Minibinder variants against a Bacteroidota four-helix bundle protein

The target was a four-helix bundle protein from Bacteroidota, with the sequence: MEYIELEVWKESRIWVNNLYEITKKFPKDELYRLTSQMRRSAVSIPSNIAEGCGRRTSADTIQFLHVSRGSLYELETQLYLALDQNYVETEKHQILLSQILKCKKLLNGFINYYKIDKL

The starting minibinder had the sequence: QINLDGKNGKEVIEALYEEQDEEAPKLSDEKQEILNDAIYELAMMAELMEKPSDNEKSKKRVMKEIKKRLKELEKKLAQ

Predicted complex (target, then binder):
Amino acid sequence: MEYIELEVWKESRIWVNNLYEITKKFPKDELYRLTSQMRRSAVSIPSNIAEGCGRRTSADTIQFLHVSRGSLYELETQLYLALDQNYVETEKHQILLSQILKCKKLLNGFINYYKIDKL
Amino acid sequence: QINLDGKNGKEVIEALYEEQDEEAPKLSDEKQEILNDAIYELAMMAELMEKPSDNEKSKKRVMKEIKKRLKELEKKLAQ
């Protein structure tokens, strides 16, 4: 499967870049705390989508898609924590949250597709 | 409401997003969220349906599931 053509992968790549830009503004004492954790969660999303596409069975693919979805929940939490510290403006937080929610639903559809194909 | 018969995956995606644009403003905030969530899930299934490795039998199974879920969505929004 050509994962680089998938809309969900393309979108996740874009906001990894956006997240890196946002976290550059975080205080330097967060570099090895919230900043690094958020960047790790963000990178994990497109990485596990791509890895799932490289697997041979639907069950293996779904397992990697669940990892991506878990990372989305982790990143969502971390964005709220960043908002609480005033590291991210409310308007930008709402935009990023909306993008995360859309990606969650795209991943659900991805998982649903592979569940259909077990026959 | 939407007729998906004869549509390929790209055409299904277009029809789903057109329905979203037309119907979402008419709905309560709660029902807008239900519509939006379902549309994104179904659009992803339609995108994957067109990958080169799928045969015609697999595409028909995915299309049938999309139609089923769309009918369930319409029922939810009517409540």
């Amino acid at each position: 499967m050509e994962y680089i053509e998938l809309e969900v992968w393309k979108e996740s790549r874009i906001w990894v870049n956006n997240l890196y830009e946002i976290t550059k503004k975080f205080p330097k004492d967060e570099l090895y705390r919230l900043t690094s954790q958020m960047r790790r969660s963000a990178v994990s999303i497109p990485s596990n989508i791509a890895e799932g596409c490289g697997r041979r069975t639907s069950a293996d693919t779904i397992q990697f898609l669940h990892v991506s979805r878990g990372s989305l929940y982790e990143l969502e939490t971390q964005l709220y924590l960043a908002l609480d510290q005033n590291y991210v403006e409310t308007e930008k937080h709402q935009i990023l949250l909306s993008q995360i929610l859309k990606c969650k639903k795209l991943l659900n559809g991805f998982i649903n597709y592979y569940k259909i194909d077990k026959l | 409401q939407i007729n998906l018969d004869g549509k390929n995956g790209k055409e299904v995606i277009e029809a789903l997003y057109e329905e979203q644009d037309e119907e979402a403003p008419k709905l309560s905030d709660e029902k807008q969220e239900i519509l939006n969530d379902a549309i994104y899930e179904l659009a992803m299934m339609a995108e994957l349906m067109e990958k080169p490795s799928d045969n015609e039998k697999s595409k028909k199974r995915v299309m049938k599931e999309i139609k089923k879920r769309l009918k369930e969505l319409e029922k939810k929004l009517a409540q």

All structures described here, and all gains, losses and neutral effects, were computed estimates rather than measurements.

The Y40A form of the binder was predicted to grip the target less tightly than the parent sequence, meaning the best design so far, and was dropped. Tyr40, in binder helix 2, had rested against target Lys102 and Lys105, whereas alanine only grazed target Lys105 and Leu106. A methyl group was probably too small to cover the lysines' hydrocarbon stems.

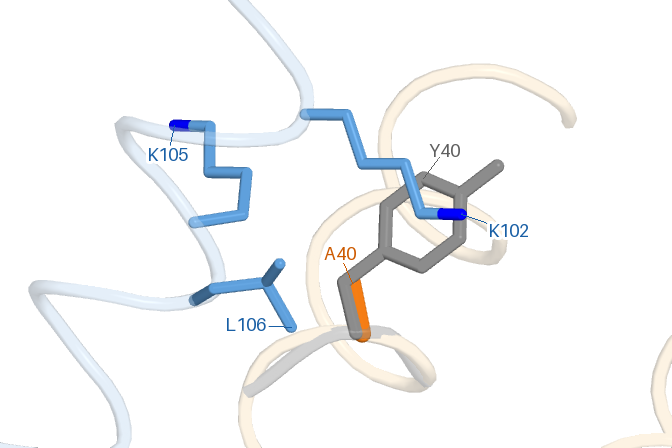
Y40A beside target Lys102, Lys105 and Leu106, with the old side chain gray, the new one orange and target residues blue. The close-ups each come from a single predicted structure, whose polar contacts are dashed; the text counts only contacts that most of the models share.

For K51V, the computed call was weaker binding than the parent sequence. Lys51, in binder helix 2, had lain against target Tyr113 and hydrogen-bonded to it. Valine touched target Met1 instead, and binder Met45 lost contact with target Asn112. The loss of lysine's reach and polar tip may have been the cost, and Lys51 stayed.

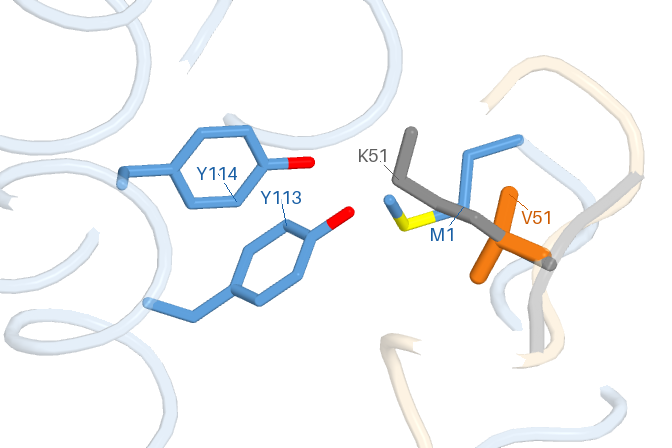
K51V with target Met1, Tyr113 and Tyr114.

Basically, D37Y left predicted binding about where it was, and it was not adopted. Asp37, in binder helix 2, had formed a salt bridge with target Lys105. Tyrosine gave that up but leaned on target Leu101 as well as Lys105, while binder Met44 picked up target Leu6. The added packing may have offset the lost charge pair.

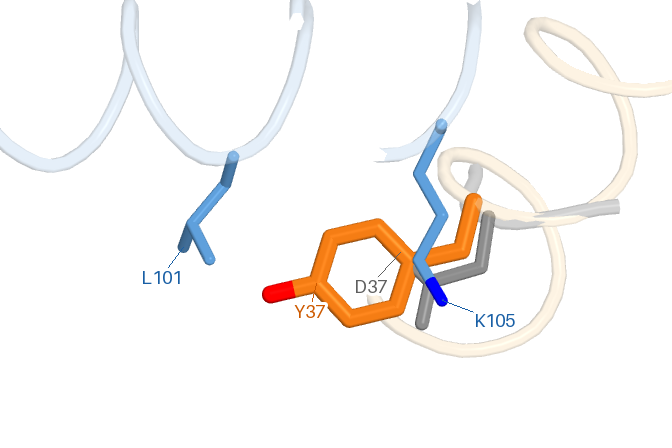
D37Y with target Leu101 and Lys105.

The consequence of E41D was far worse modelled binding, so the parent sequence stood. Glu41, in binder helix 2, had contacted target Lys105 and Asn108, hydrogen-bonding to the latter. The variant could not be placed reliably on the target. Aspartate keeps the charge but is one carbon shorter, which suggested that reach mattered here.

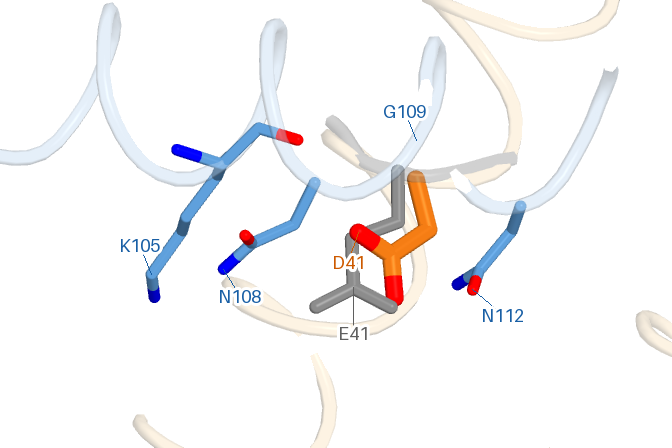
E41D with target Lys105, Asn108, Gly109 and Asn112.

When E47R+D54P was introduced into the parent sequence, predicted binding declined sharply, and neither swap was kept. Glu47, in binder helix 2, had touched target Leu6 and hydrogen-bonded to the backbone of target Glu7. Asp54, in a binder loop, had hydrogen-bonded to target Tyr113 while sitting near the like charge of target Asp117. No dependable complex emerged, and the charge reversal, the rigid proline or both could have been responsible.

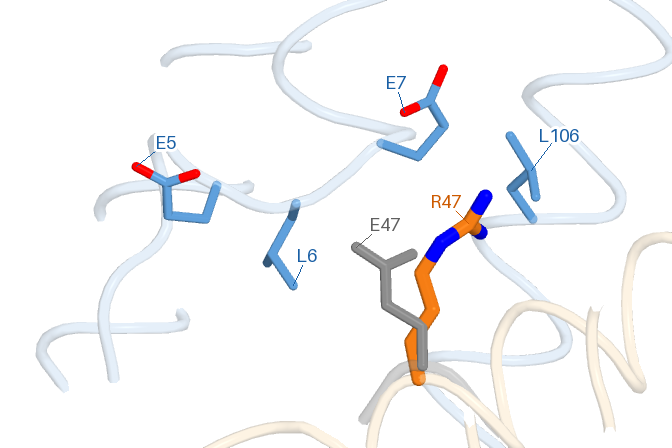
E47R with target Glu5, Leu6, Glu7 and Leu106, the variant overlaid on the parent's pose.

The R69L swap seemed to hurt computed binding badly and was discarded. Arg69, in binder helix 3, had rested on target Asn112, and the leucine variant had no clear binding mode. A long polar side chain may have suited that amide better, though this modest contact did not explain so large a drop.

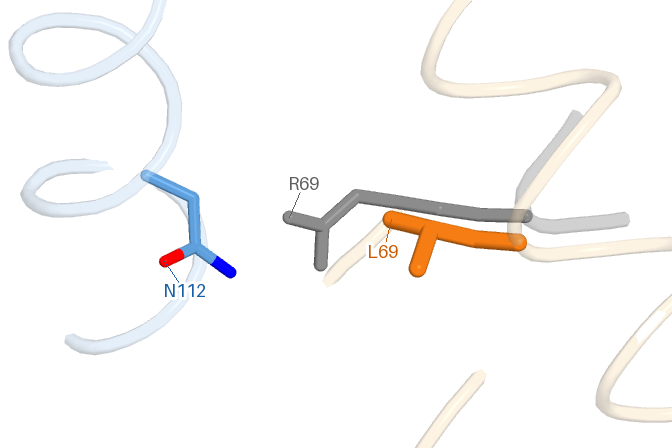
R69L with target Asn112.

The E41M form was expected to hold the target less tightly than the parent sequence and was set aside. Methionine touched target Asn108 and Gly109 but lost the hydrogen bond to Asn108. Binder Glu33 gained a salt bridge to target Lys105, while binder Met45 let go of target Asn112. Together with E41D, this suggested that the position needed both length and a polar end.

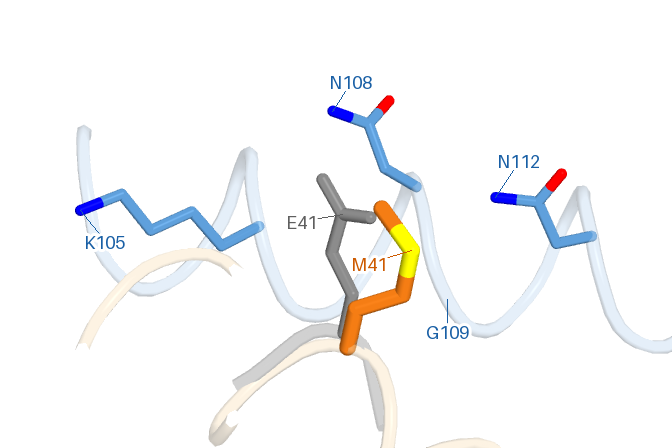
E41M with target Lys105, Asn108, Gly109 and Asn112.

For E41D+D54S, the prediction was much weaker binding, leaving the parent sequence in place. The swaps shortened the binder side chains that had hydrogen-bonded to target Asn108 and Tyr113, and the new contacts could not be established. Serine removed a negative charge near target Asp117, but any relief evidently did not make up for E41D.

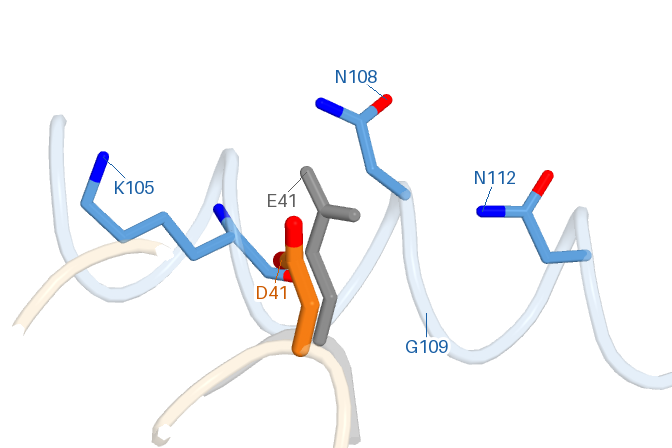
The E41D swap of this pair with target Lys105, Asn108, Gly109 and Asn112.

In short, L48Y pushed modelled binding steeply downward and was not kept. Leu48, in binder helix 2, had sat against the rings of target Phe110 and Tyr113. With tyrosine there, the binder found no convincing fit, probably because another ring crowded this spot.

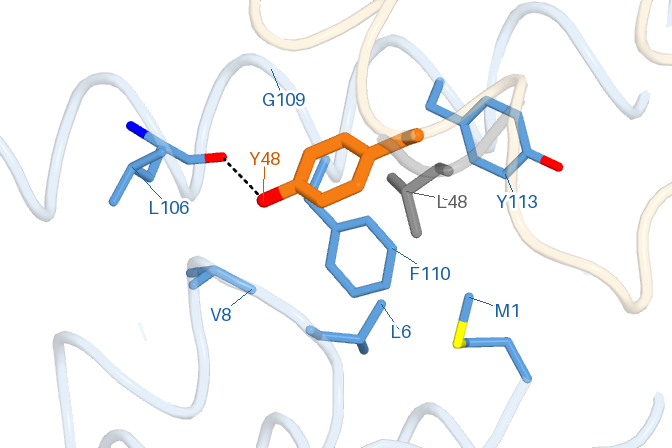
L48Y amid target residues including Leu6, Phe110 and Tyr113.

As for M44F, predicted binding worsened greatly, and methionine stayed. Met44, in binder helix 2, had nestled among target Val8, Leu106, Gly109 and Phe110. The variant's placement was uncertain. A flexible methionine could plausibly follow this hydrophobic hollow where a rigid ring could not.

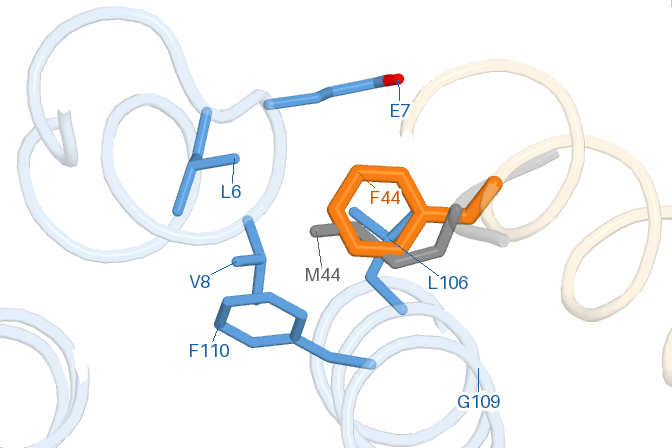
M44F amid target residues including Val8, Leu106, Gly109 and Phe110.

When E47M+R69V went into the parent sequence, computed binding fell a long way, and the pair was rejected. Nonpolar side chains replaced binder Glu47, which had bonded to the target's Glu7 backbone, and binder Arg69, which had met target Asn112. No trustworthy arrangement resulted. The drop echoed R69L, but the two swaps' effects could not be separated.

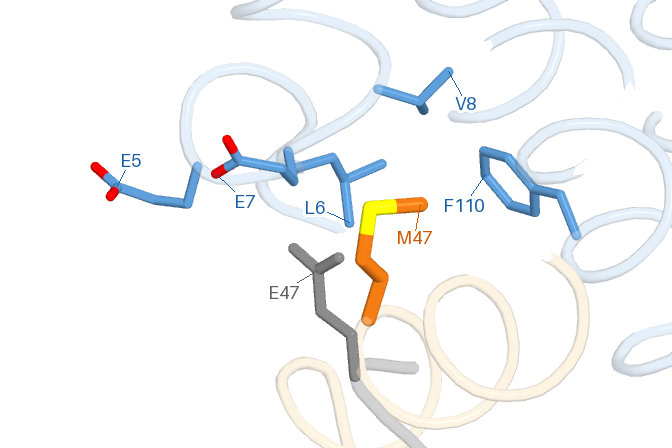
E47M near target Leu6, Glu7 and Val8, the variant overlaid on the parent's pose.

The L48A swap seemed to help predicted binding, and this variant became the parent sequence. Alanine kept leucine's contacts with target Phe110 and Tyr113. Elsewhere, binder Met44 reached target Leu6, binder Asp54 settled against target Tyr113, and binder Arg61 hydrogen-bonded to the backbone of target Asp117. A smaller side chain probably let the proteins sit closer, consistent with tyrosine's poor showing.

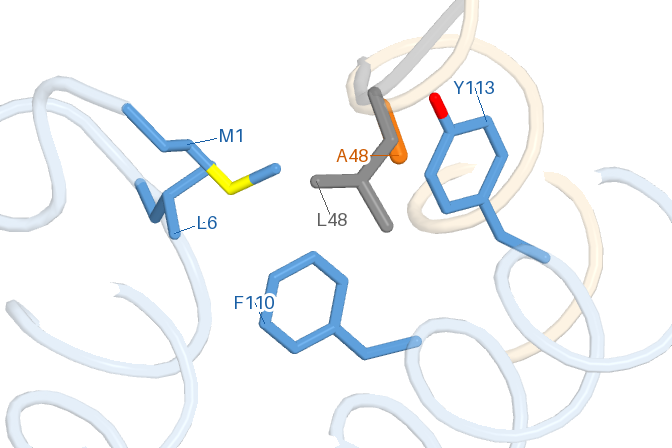
L48A with target Met1, Leu6, Phe110 and Tyr113.

The Y40L form of this new parent was predicted to grip the target more tightly, and the swap was carried forward. Leucine retained tyrosine's contacts with target Lys102 and Lys105 and added target Leu106. Its branched hydrocarbon apparently fitted between them better than the ring, while supplying bulk that alanine had lacked.

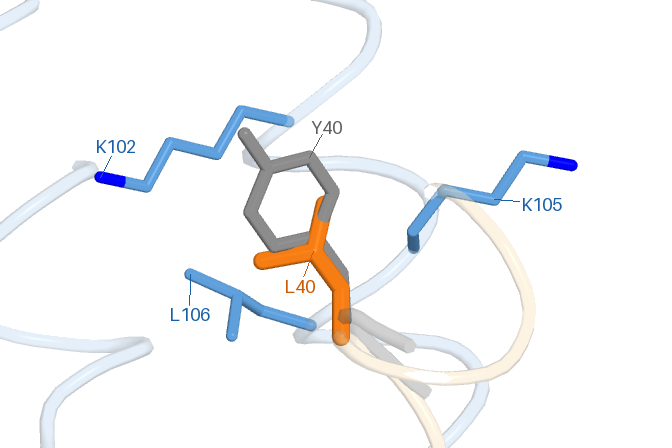
Y40L with target Lys102, Lys105 and Leu106.

For R61A, the computed call was roughly unchanged binding, so the parent sequence kept its arginine. Arg61, in binder helix 3, had made a salt bridge to target Asp117, hydrogen bonds to the target backbone at Asp117 and Leu119, and contacts with target Lys118 and Leu119. Alanine merely brushed this stretch. Those interactions may have been worth little at a chain end, where mobility and water can offset them.

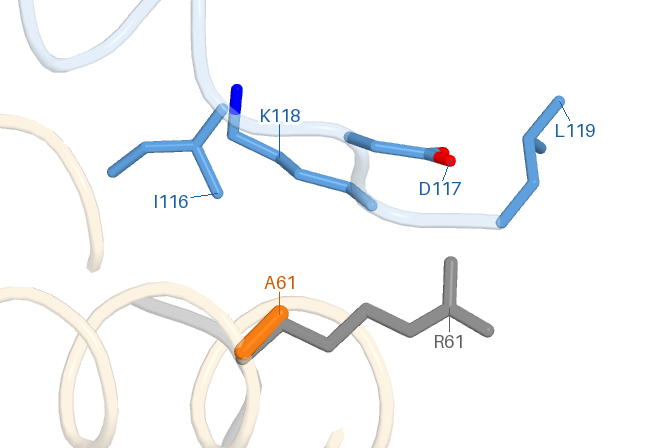
R61A with target Ile116, Asp117, Lys118 and Leu119.

Put simply, P52V+S53R pushed predicted binding upward, and both swaps joined the parent sequence. Neither original residue had touched the target consistently. Val52, at the end of binder helix 2, now met target Met1, Phe110, Tyr113 and Tyr114. Arg53, in the following loop, formed a salt bridge with target Asp117 and lay against target Leu119.

Binder Glu41 also gained a salt bridge to target Lys105, and binder Lys51 and Arg61 hydrogen-bonded to the target backbone at Glu5 and Ile116, respectively. Binder Met44 lost target Leu6, and binder Asp54 lost target Tyr113. Covering the aromatic patch and pairing with the acid were both plausible benefits, but neither swap was tested alone.

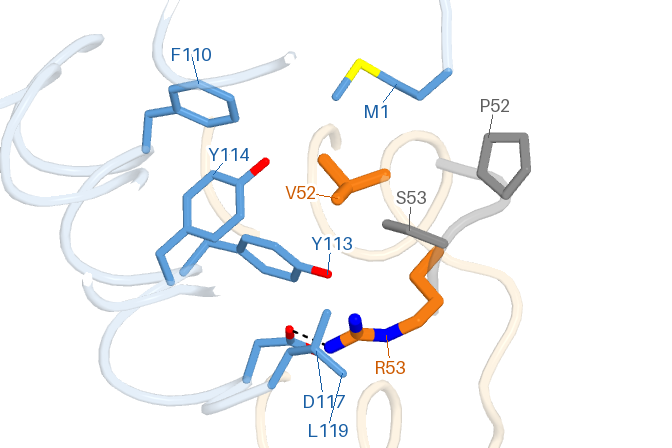
P52V+S53R with target Met1, Phe110, Tyr113, Tyr114, Asp117 and Leu119, the old binder overlaid on the new pose.

The effect of E47H was a large loss of modelled binding, and glutamate was retained. Like glutamate, histidine touched target Leu6 and Glu7 and hydrogen-bonded to the Glu7 backbone. It added a bond to the backbone of target Glu5, while binder Lys51 traded its own bond there for a salt bridge with Glu5. These contacts did not account for the loss, though glutamate's charge or shape may have mattered.

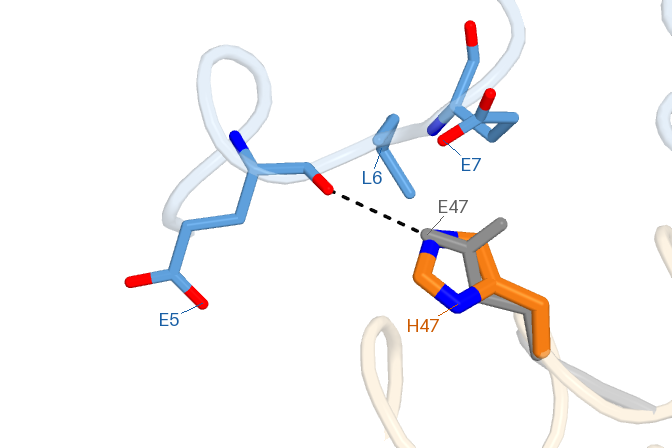
E47H with target Glu5, Leu6 and Glu7.

When E33W+L40F was introduced into the parent sequence, expected binding declined severely, and both swaps were dropped. In binder helix 2, Glu33 had made no lasting target contact, while Leu40 had fitted against target Lys102, Lys105 and Leu106. The variant gave no reliable complex. Either bulky ring could have disturbed the fit.

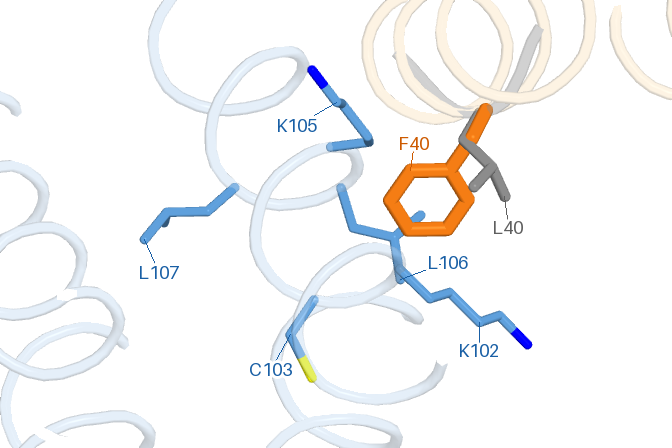
L40F near target Lys102, Lys105 and Leu106, the variant overlaid on the parent's pose.

The best design overall carried Y40L+L48A+P52V+S53R and was predicted to bind far better than the start, with a confidently modelled interface. Its sequence was: QINLDGKNGKEVIEALYEEQDEEAPKLSDEKQEILNDAILELAMMAEAMEKVRDNEKSKKRVMKEIKKRLKELEKKLAQ

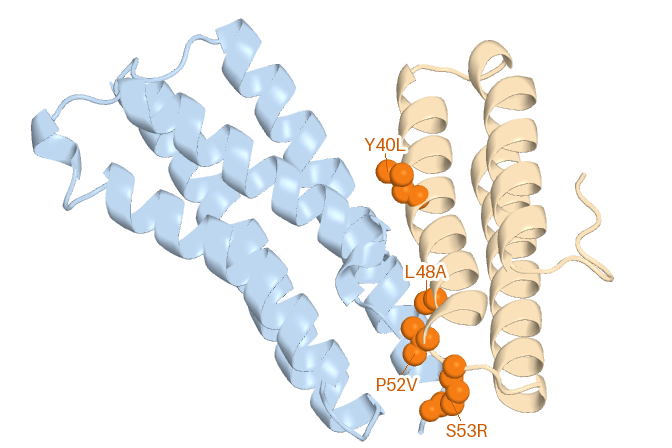
The whole final complex, with the target pale blue, the binder pale orange and side chains that differ from the start as orange spheres.

The predictions favored a binder whose helix 2 laid carefully sized nonpolar side chains along the target. These were a medium, branched Leu40 by target Leu106 and the nearby lysine stems, a flexible Met44 in the hollow around target Val8 and Gly109, and a small Ala48 against target Phe110 and Tyr113. Binder Val52 on the aromatic patch and Arg53 opposite target Asp117 were favored as a pair.

Around that core, the predictions favored keeping long polar binder residues: Glu41 by target Lys105 and Asn108, Glu47 and Lys51 by the target's N-terminal backbone, and Arg69 by target Asn112. Binder positions 37 and 61 each tolerated the one swap tried. The predictions argued against aromatic rings at binder positions 44 and 48, alanine at 40, histidine at 47, and shorter or nonpolar replacements at 41, 51 and 69.